Researcher: This site on an XRE family transcriptional regulator mixes hydrophobic side chains with charged and polar groups across helices and loops. How can an antibody Fv cover the former without burying the latter unpartnered?

The target sequence: MENVQLASRIRAFRKLKGLTQQELAAGTGISLAILGTIERGNRKVSEQELERIASVLNISVEEMQGK

The starting Fv: VH: EVQLVQSGAEVKKPGSSVKVSCKASGYTFNKYNLSWVRQAPGQGLEWMGEILPVVGKAYYAQKFQGRVTITADESTSTAYMELSSLRSEDTAVYYCARMNFRGYHGFTYWGQGTLVTVSS VL: NFMLTQPHSVSESPGKTVTISCTRSSGDNSFLDFQWYQQRPGSAPTTVIYRDNNRASGVPDRFSGSIDSSSNSASLTISGLKTEDEADYYCQSYDLGTASWVFGGGTKLTVL

Folding the sequences together gives this model.
């Protein structure tokens, strides 16, 4: 449940920034395969992965999580 | 120690272009977004755009869309801002600035500023 | 996109407290954090407050930040005013819709 909400927010923010999954994967150092599973809600996002994603997207971790 | 060192002051004629550099040190250049902010004499801060160096993607304020180009050279840890079709109202101090943390925390590290004067 | 509105100037006596407001112009959307910057004449800006209420390194605890979500605004409060606090102060927030940073117009603080 929380994974699906976070996954949806990550995809939404990535699209808002105009980045492809490939570009976000390159920017974060997360493999495209893993990023795809994260965005589909099929994998729990680690704190380290979330910090990397937030940095590339120029948004706080708290806002990413909807806090 | 994080440092952002900018190129020197420039005097330009209307209609020309200027390219200001910002050399970063003290951190891993690709891990942080870098912004350009200007300040006309006696005026406030105005955000121009930013670059995500790891992917080479830049974002621009609507006001500057079409006139500003922001680039980065990872091999020299240097970002560039080029402003074209200069007018007298482009006279300002131009700053580069880096985010405080990974993630969204605003700008804590600023370059020293580069005065660009546009006059005929 | 939105604008951030600050008073043009504020003044107060040494030892007193001043509050500088920052109001976001448009409604509805992301609840993004506010930052505050201090700029003395002839110098680059420096961060005072980030993410609403966190003091940057080296900033005295007499500086504080707050937000009021109901009025879509942030405030910088400086207690125990000192003459060295005389500077321009800028608020800032991020607009997700335009992928842009937005600065307020700035407030000149005079300590008399």
């Amino acid at each position: 449940m929380e994974n699906v909400q976070l996954a949806s927010r990550i995809r939404a923010f990535r699209k808002l920034k105009g980045l492809t999954q490939q570009e976000l994967a390159a920017g974060t150092g997360i493999s495209l395969a893993i990023l795809g599973t994260i965005e589909r809600g099929n994998r729990k996002v680690s704190e380290q992965e979330l910090e990397r994603i937030a940095s590339v997207l120029n948004i706080s971790v708290e806002e990413m999580q909807g806090k | 120690e994080v440092q952002l060192v900018q190129s020197g002051a420039e005097v330009k004629k209307p209609g020309s272009s200027v390219k200001v550099s910002c050399k970063a040190s003290g951190y891993t250049f690709n891990k942080y977004n870098l912004s350009w902010v200007r300040q006309a004499p006696g005026q406030g801060l105005e955000w121009m755009g930013e670059i995500l160096p790891v992917v080479g993607k830049a974002y621009y304020a609507q006001k500057f869309q079409g006139r500003v180009t922001i680039t980065a050279d990872e091999s020299t840890s240097t970002a560039y801002m080029e402003l074209s079709s200069l007018r007298s109202e482009d006279t300002a101090v131009y700053y580069c600035a880096r985010m405080n943390f990974r993630g969204y925390h605003g700008f804590t590290y600023w370059g020293q500023g580069t005065l660009v004067t546009v006059s005929s | 996109n939105f604008m951030l509105t600050q008073p043009h100037s504020v003044s107060e006596s040494p030892g007193k407290t001043v509050t500088i407001s920052c109001t976001r112009s448009s409604g509805d959307n992301s609840f993004l954090d506010f930052q505050w910057y201090q700029q003395r004449p002839g110098s680059a800006p420096t961060t005072v407050i980030y993410r609403d209420n966190n003091r940057a390194s080296g900033v005295p605890d007499r500086f504080s930040g707050s937000i009021d979500s109901s009025s879509n605004s942030a405030s910088l409060t400086i207690s125990g005013l000192k003459t060295e606090d005389e500077a321009d102060y800028y608020c800032q927030s991020y607009d997700l819709g335009t992928a842009s940073w937005v600065f307020g117009g700035g407030t000149k603080l005079t300590v008399l």

Modeller: Structures and outcomes here are all predicted, not measured. H: and L: mark the binder's heavy and light chains, target residues have no prefix, and numbering is sequential along each chain. Each mutant is compared with the parent sequence, the best design so far.

Researcher: What does L:Arg51Lys + L:Trp101Gln do?

Modeller: It ranks lower, with no reliable pose. In the parent sequence, L:Arg51 forms a salt bridge with Glu62 and L:Trp101 rests against Asn58. The smaller replacements may not reproduce those contacts.

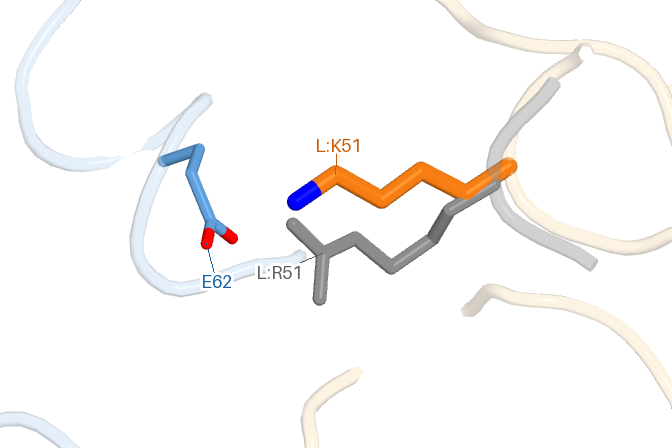
L:Arg51Lys near Glu62, with the old side chain gray, the new one orange and target residues blue. Throughout, dashed lines are the polar contacts of just the one model drawn; only those that persist from model to model count as bonds in the text.

Researcher: And H:Tyr59Glu + H:Arg102Asn + H:Tyr104His?

Modeller: This comes out behind, its placement uncertain. H:Tyr59 lies against Lys17 and hydrogen-bonds to its backbone, while the other two residues make little contact, so removing that tyrosine is the likeliest cost.

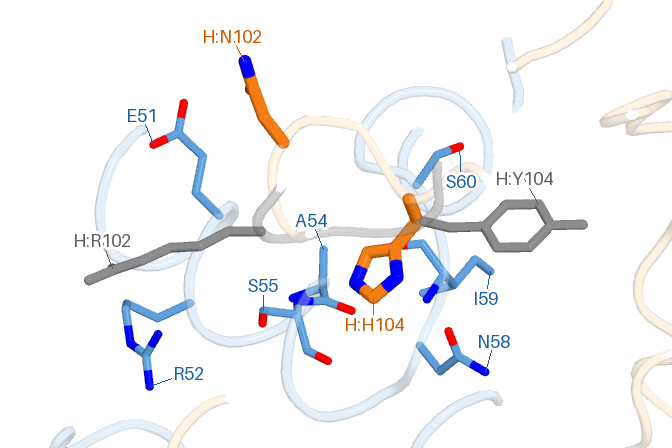
H:Tyr104His and H:Arg102Asn near Glu51, Ala54, Ser55 and Ile59.

Researcher: What about H:Tyr104Phe + L:Leu96Phe + L:Trp101Arg?

Modeller: It ranks lower and has no dependable pose. Phenylalanine may crowd the patch of Phe13, Leu16 and Ile59 where L:Leu96 sits, and arginine may poorly replace the ring against Asn58.

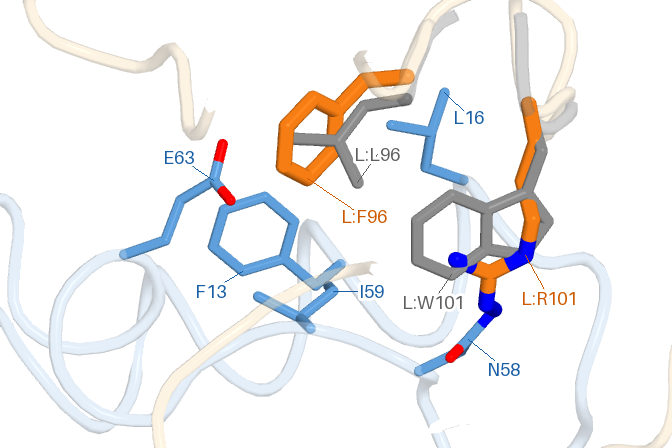
L:Leu96Phe and L:Trp101Arg near Phe13, Leu16, Asn58 and Ile59.

Researcher: How does H:Asn33His + L:Phe31Val + L:Leu96Ile fare?

Modeller: It ranks higher and becomes the parent sequence. In CDR-H1, H:His33 trades a hydrogen bond to Asn58 for packing against Val56. L:Val31 meets Lys67, whereas phenylalanine only grazed Glu63, and L:Ile96 keeps Phe13 and Leu16. Better packing may explain the gain, but no edit is isolated.

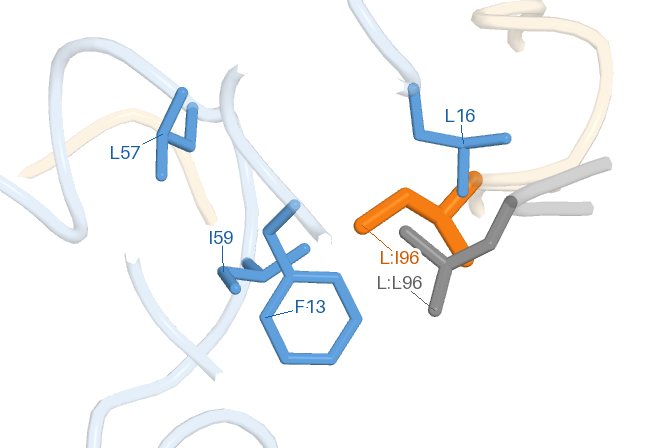
L:Leu96Ile beside Phe13, Leu16, Leu57 and Ile59.

Researcher: And H:Val55Trp + H:Tyr104Trp + L:Asp33Met?

Modeller: This falls far behind, and its contacts cannot be trusted. Tryptophans may be too bulky where H:Val55 meets Glu23 and H:Tyr104 now meets Ala54 and Ile59. Methionine also removes the carboxylate that hydrogen-bonds to Ser60.

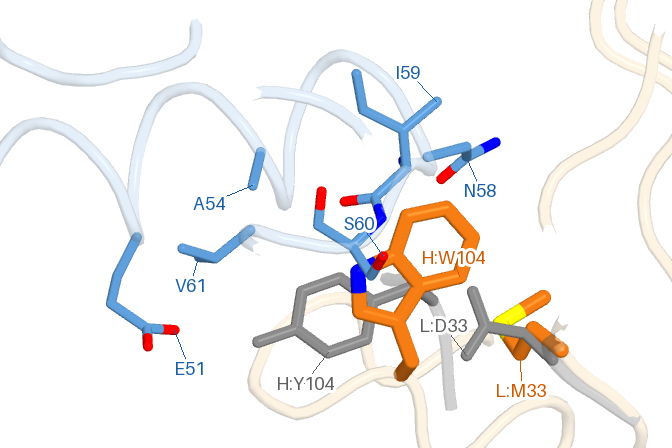
H:Tyr104Trp and L:Asp33Met laid onto the parent sequence's pose, near Ala54, Ile59 and Ser60.

Researcher: What happens with H:Tyr59Glu + H:Tyr104Val + L:Tyr94His?

Modeller: The mutant ranks far lower, without a settled pose. H:Tyr59 and L:Tyr94 both hydrogen-bond to Lys17, so replacing them together plausibly undermines an anchor.

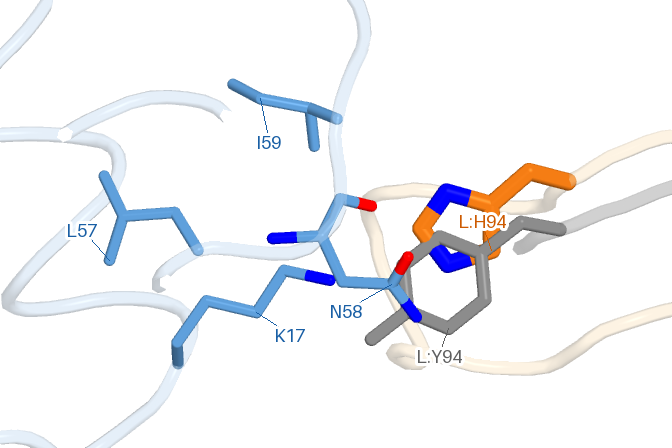
L:Tyr94His near Lys17, Leu57, Asn58 and Ile59.

Researcher: And H:Val54Thr + L:Val31Lys?

Modeller: It ranks about level, so the parent sequence stays. Threonine, shaped like valine, keeps the contact with Ala26. L:Lys31 only brushes Glu62, Glu63 and Lys67, forming no steady salt bridge.

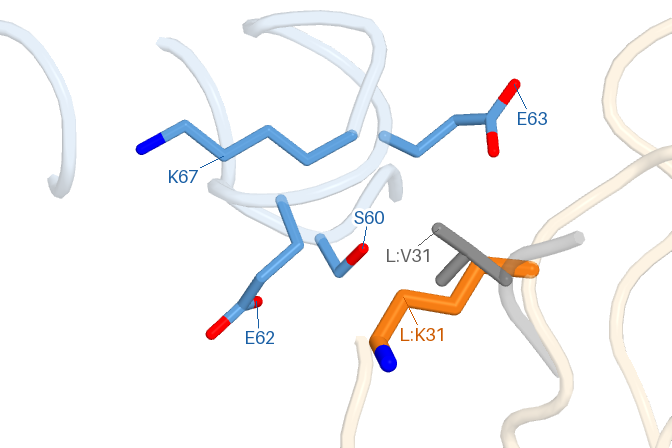
L:Val31Lys near Ser60, Glu62, Glu63 and Lys67.

Researcher: What about L:Ser30Arg + L:Leu32Glu + L:Ala56Pro?

Modeller: It comes out ahead, and all three edits carry forward. L:Ser30 only grazed Lys67, whereas arginine reaches from CDR-L1 to form a salt bridge with Glu63. That pairing is the likeliest contributor, since the other two positions make no steady contact before or after.

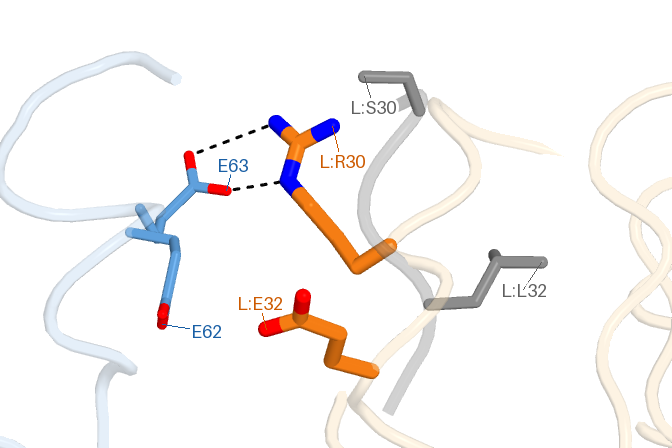
L:Ser30Arg and L:Leu32Glu near Glu62 and Glu63, with the old binder laid onto the new pose.

Researcher: How about H:Tyr104Lys + H:Gly106Asp + L:Phe34Val?

Modeller: Roughly a tie, and it is not kept. None of the new side chains holds the target. The pose shifts, and H:Phe101 settles against Asn58, Ile59 and Ser60, perhaps offsetting the loss of H:Tyr104 against Ser60.

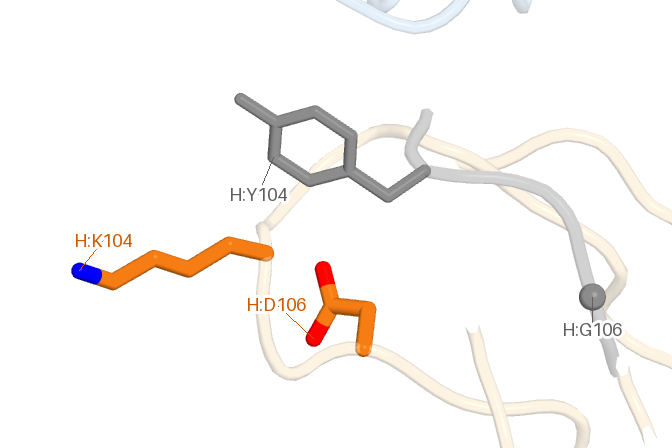
H:Tyr104Lys and H:Gly106Asp, with the old binder laid onto the new pose and no target residue close enough to draw.

Researcher: And H:His33Tyr + H:Arg102Ser + H:Gly103Leu?

Modeller: The ranking hardly moves, so the parent sequence stands. H:Tyr33 keeps the hydrogen bond to Val56's backbone and adds Lys17. H:Leu103 exchanges a backbone hydrogen bond to Ser55 for packing against Glu51 and Val61, while H:Ser102 loses only faint contacts. Gains and losses seem to cancel.

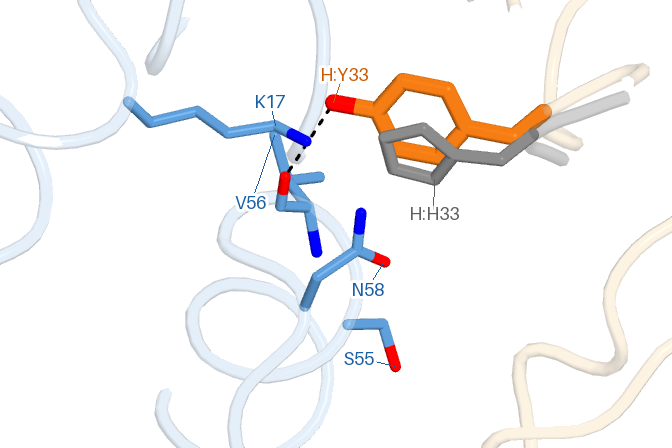
H:His33Tyr near Lys17, Ser55, Val56 and Asn58.

Researcher: What does H:Val54Met + H:Val55Leu do?

Modeller: It ranks far lower. In CDR-H2, H:Met54 meets Gly27 instead of Ala26, and H:Leu55 keeps Glu23 while adding Leu19. These contacts do not explain the drop, though the loop may prefer beta-branched side chains.

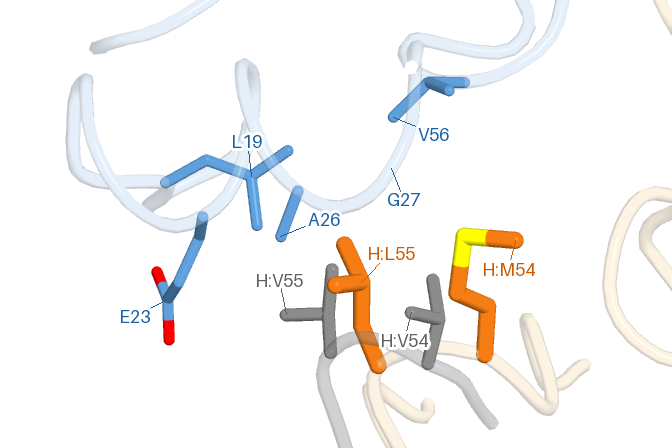
H:Val55Leu and H:Val54Met near Leu19, Glu23, Ala26 and Gly27.

Researcher: And H:Arg102Asn + L:Ile96Val?

Modeller: This comes out behind in the prediction. H:Asn102, like the arginine, merely brushes Ser55. L:Val96 keeps Phe13 and Ile59 but loses Glu63, suggesting that valine is too short.

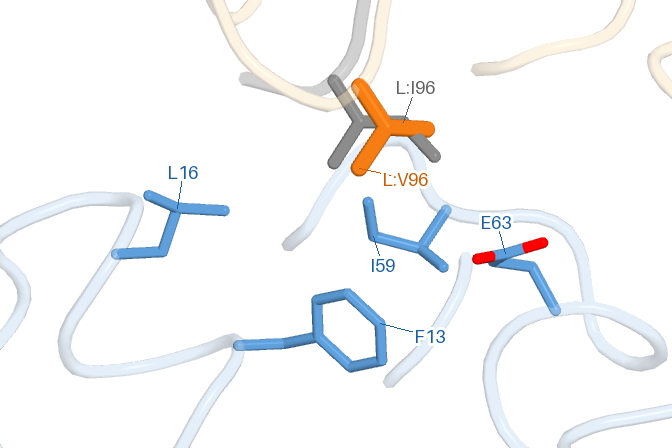
L:Ile96Val near Phe13, Leu16, Ile59 and Glu63.

Researcher: What about H:Gly106Lys + L:Asp33Tyr?

Modeller: It ranks higher and takes over as the parent sequence. L:Asp33 has no steady contact by now, whereas tyrosine lies against Ser60 and Glu62 and hydrogen-bonds to Glu62. A long, neutral donor plausibly suits this acidic surface better than a carboxylate. H:Phe101 also gains Asn58, Ile59 and Ser60. H:Lys106 has no steady partner but could act indirectly.

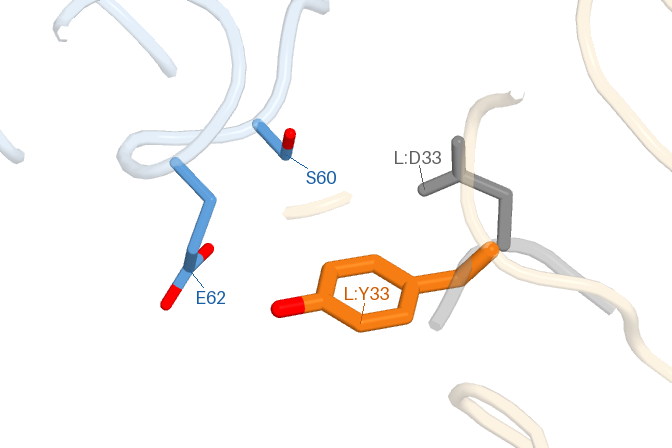
L:Asp33Tyr beside Ser60 and Glu62.

Researcher: And H:Val55Ile + H:Lys106Gly + L:Tyr33Glu?

Modeller: That ranks lower. H:Ile55 adds Gly27, but L:Glu33 holds only Ser60, losing Glu62, which may repel it. The pose shifts and H:Phe101 loses its packing, possibly reflecting the return to H:Gly106.

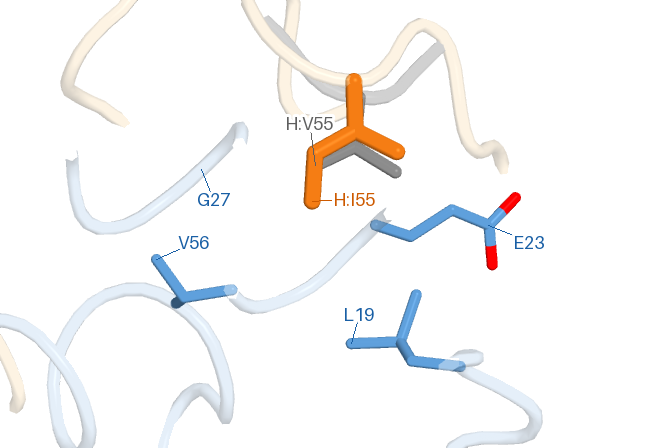
H:Val55Ile near Leu19, Glu23, Gly27 and Val56.

Researcher: How does H:Val55Ile + H:Arg102Ser + H:Tyr104Lys fare?

Modeller: It comes out ahead and is carried forward. H:Ile55 leaves Glu23 for Leu19 and Ala26, plausibly a better hydrophobic match. H:Ser102 touches Ser55 without arginine's hydrogen bond, H:Lys104 has no steady contact, and L:Glu32 gains Glu63. Each edit also occurs in a mutant that ties or falls behind, so context seems to matter.

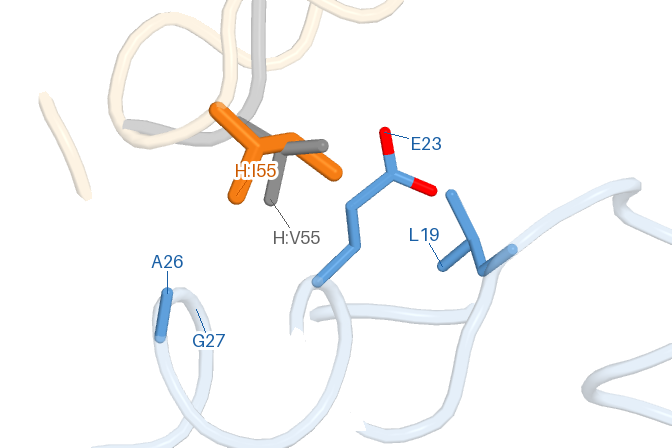
H:Val55Ile near Leu19, Glu23, Ala26 and Gly27.

Researcher: And L:Tyr33Trp + L:Tyr94Asp + L:Gly97Leu?

Modeller: It ranks far lower, with no credible placement. The hydroxyls that bond to Glu62 and Lys17 both disappear, and leucine may strain CDR-L3 where glycine skims Leu16. Any of these could contribute.

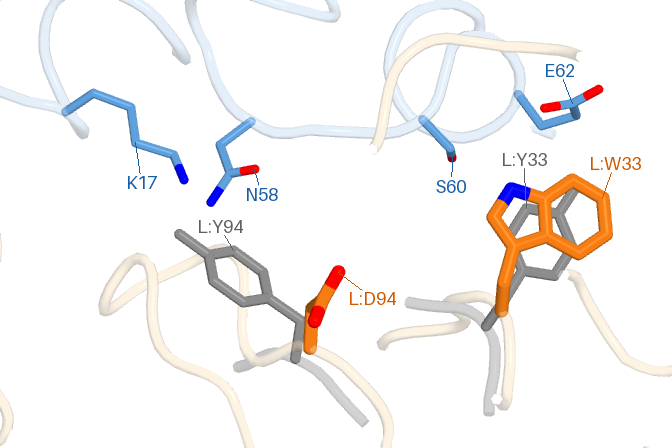
L:Tyr33Trp and L:Tyr94Asp near Lys17, Asn58, Ser60 and Glu62.

Researcher: Which design is best overall?

Modeller: The one that adds H:Val55Ile + H:Arg102Ser + H:Tyr104Lys to the edits already kept. It ranks far higher than the start, with a confidently predicted interface.

Its sequence: VH: EVQLVQSGAEVKKPGSSVKVSCKASGYTFNKYHLSWVRQAPGQGLEWMGEILPVIGKAYYAQKFQGRVTITADESTSTAYMELSSLRSEDTAVYYCARMNFSGKHKFTYWGQGTLVTVSS VL: NFMLTQPHSVSESPGKTVTISCTRSSGDNRVEYFQWYQQRPGSAPTTVIYRDNNRPSGVPDRFSGSIDSSSNSASLTISGLKTEDEADYYCQSYDIGTASWVFGGGTKLTVL

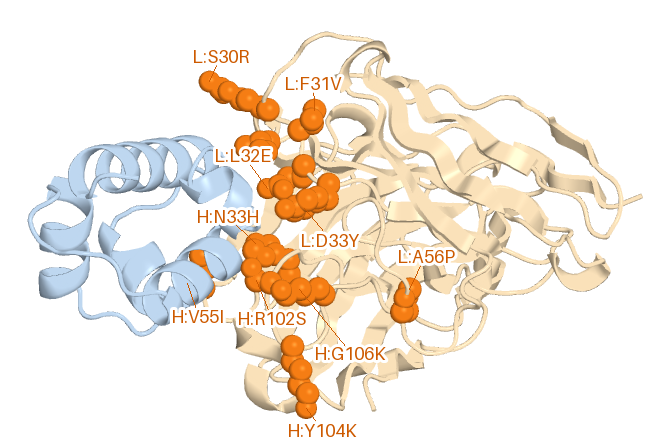
The final complex, with the target pale blue, the binder pale orange and side chains that differ from the start as orange spheres.

Researcher: So what does this target want from a binder?

Modeller: The predictions favor tyrosines at H:59 and L:94 hydrogen-bonding to Lys17, and medium-sized branched side chains on the hydrophobic patches: L:Ile96 against Phe13 and Ile59, and H:Ile55 against Leu19 and Ala26. Histidine or tyrosine at H:33 bonds to Val56's backbone, H:Glu50 partners Asn58, and H:Phe101 covers Ile59 and Ser60. Glu62 suits donors and positive charge, supplied by L:Tyr33 and L:Arg51, while L:Glu32 hydrogen-bonds to Ser60.

They disfavor mutants that replace the tyrosines around Lys17 or remove L:Trp101, put phenylalanine or valine at L:96, place an acid at L:33, or pair H:Met54 with H:Leu55. Because the edits come in groups, each single-position preference remains an inference.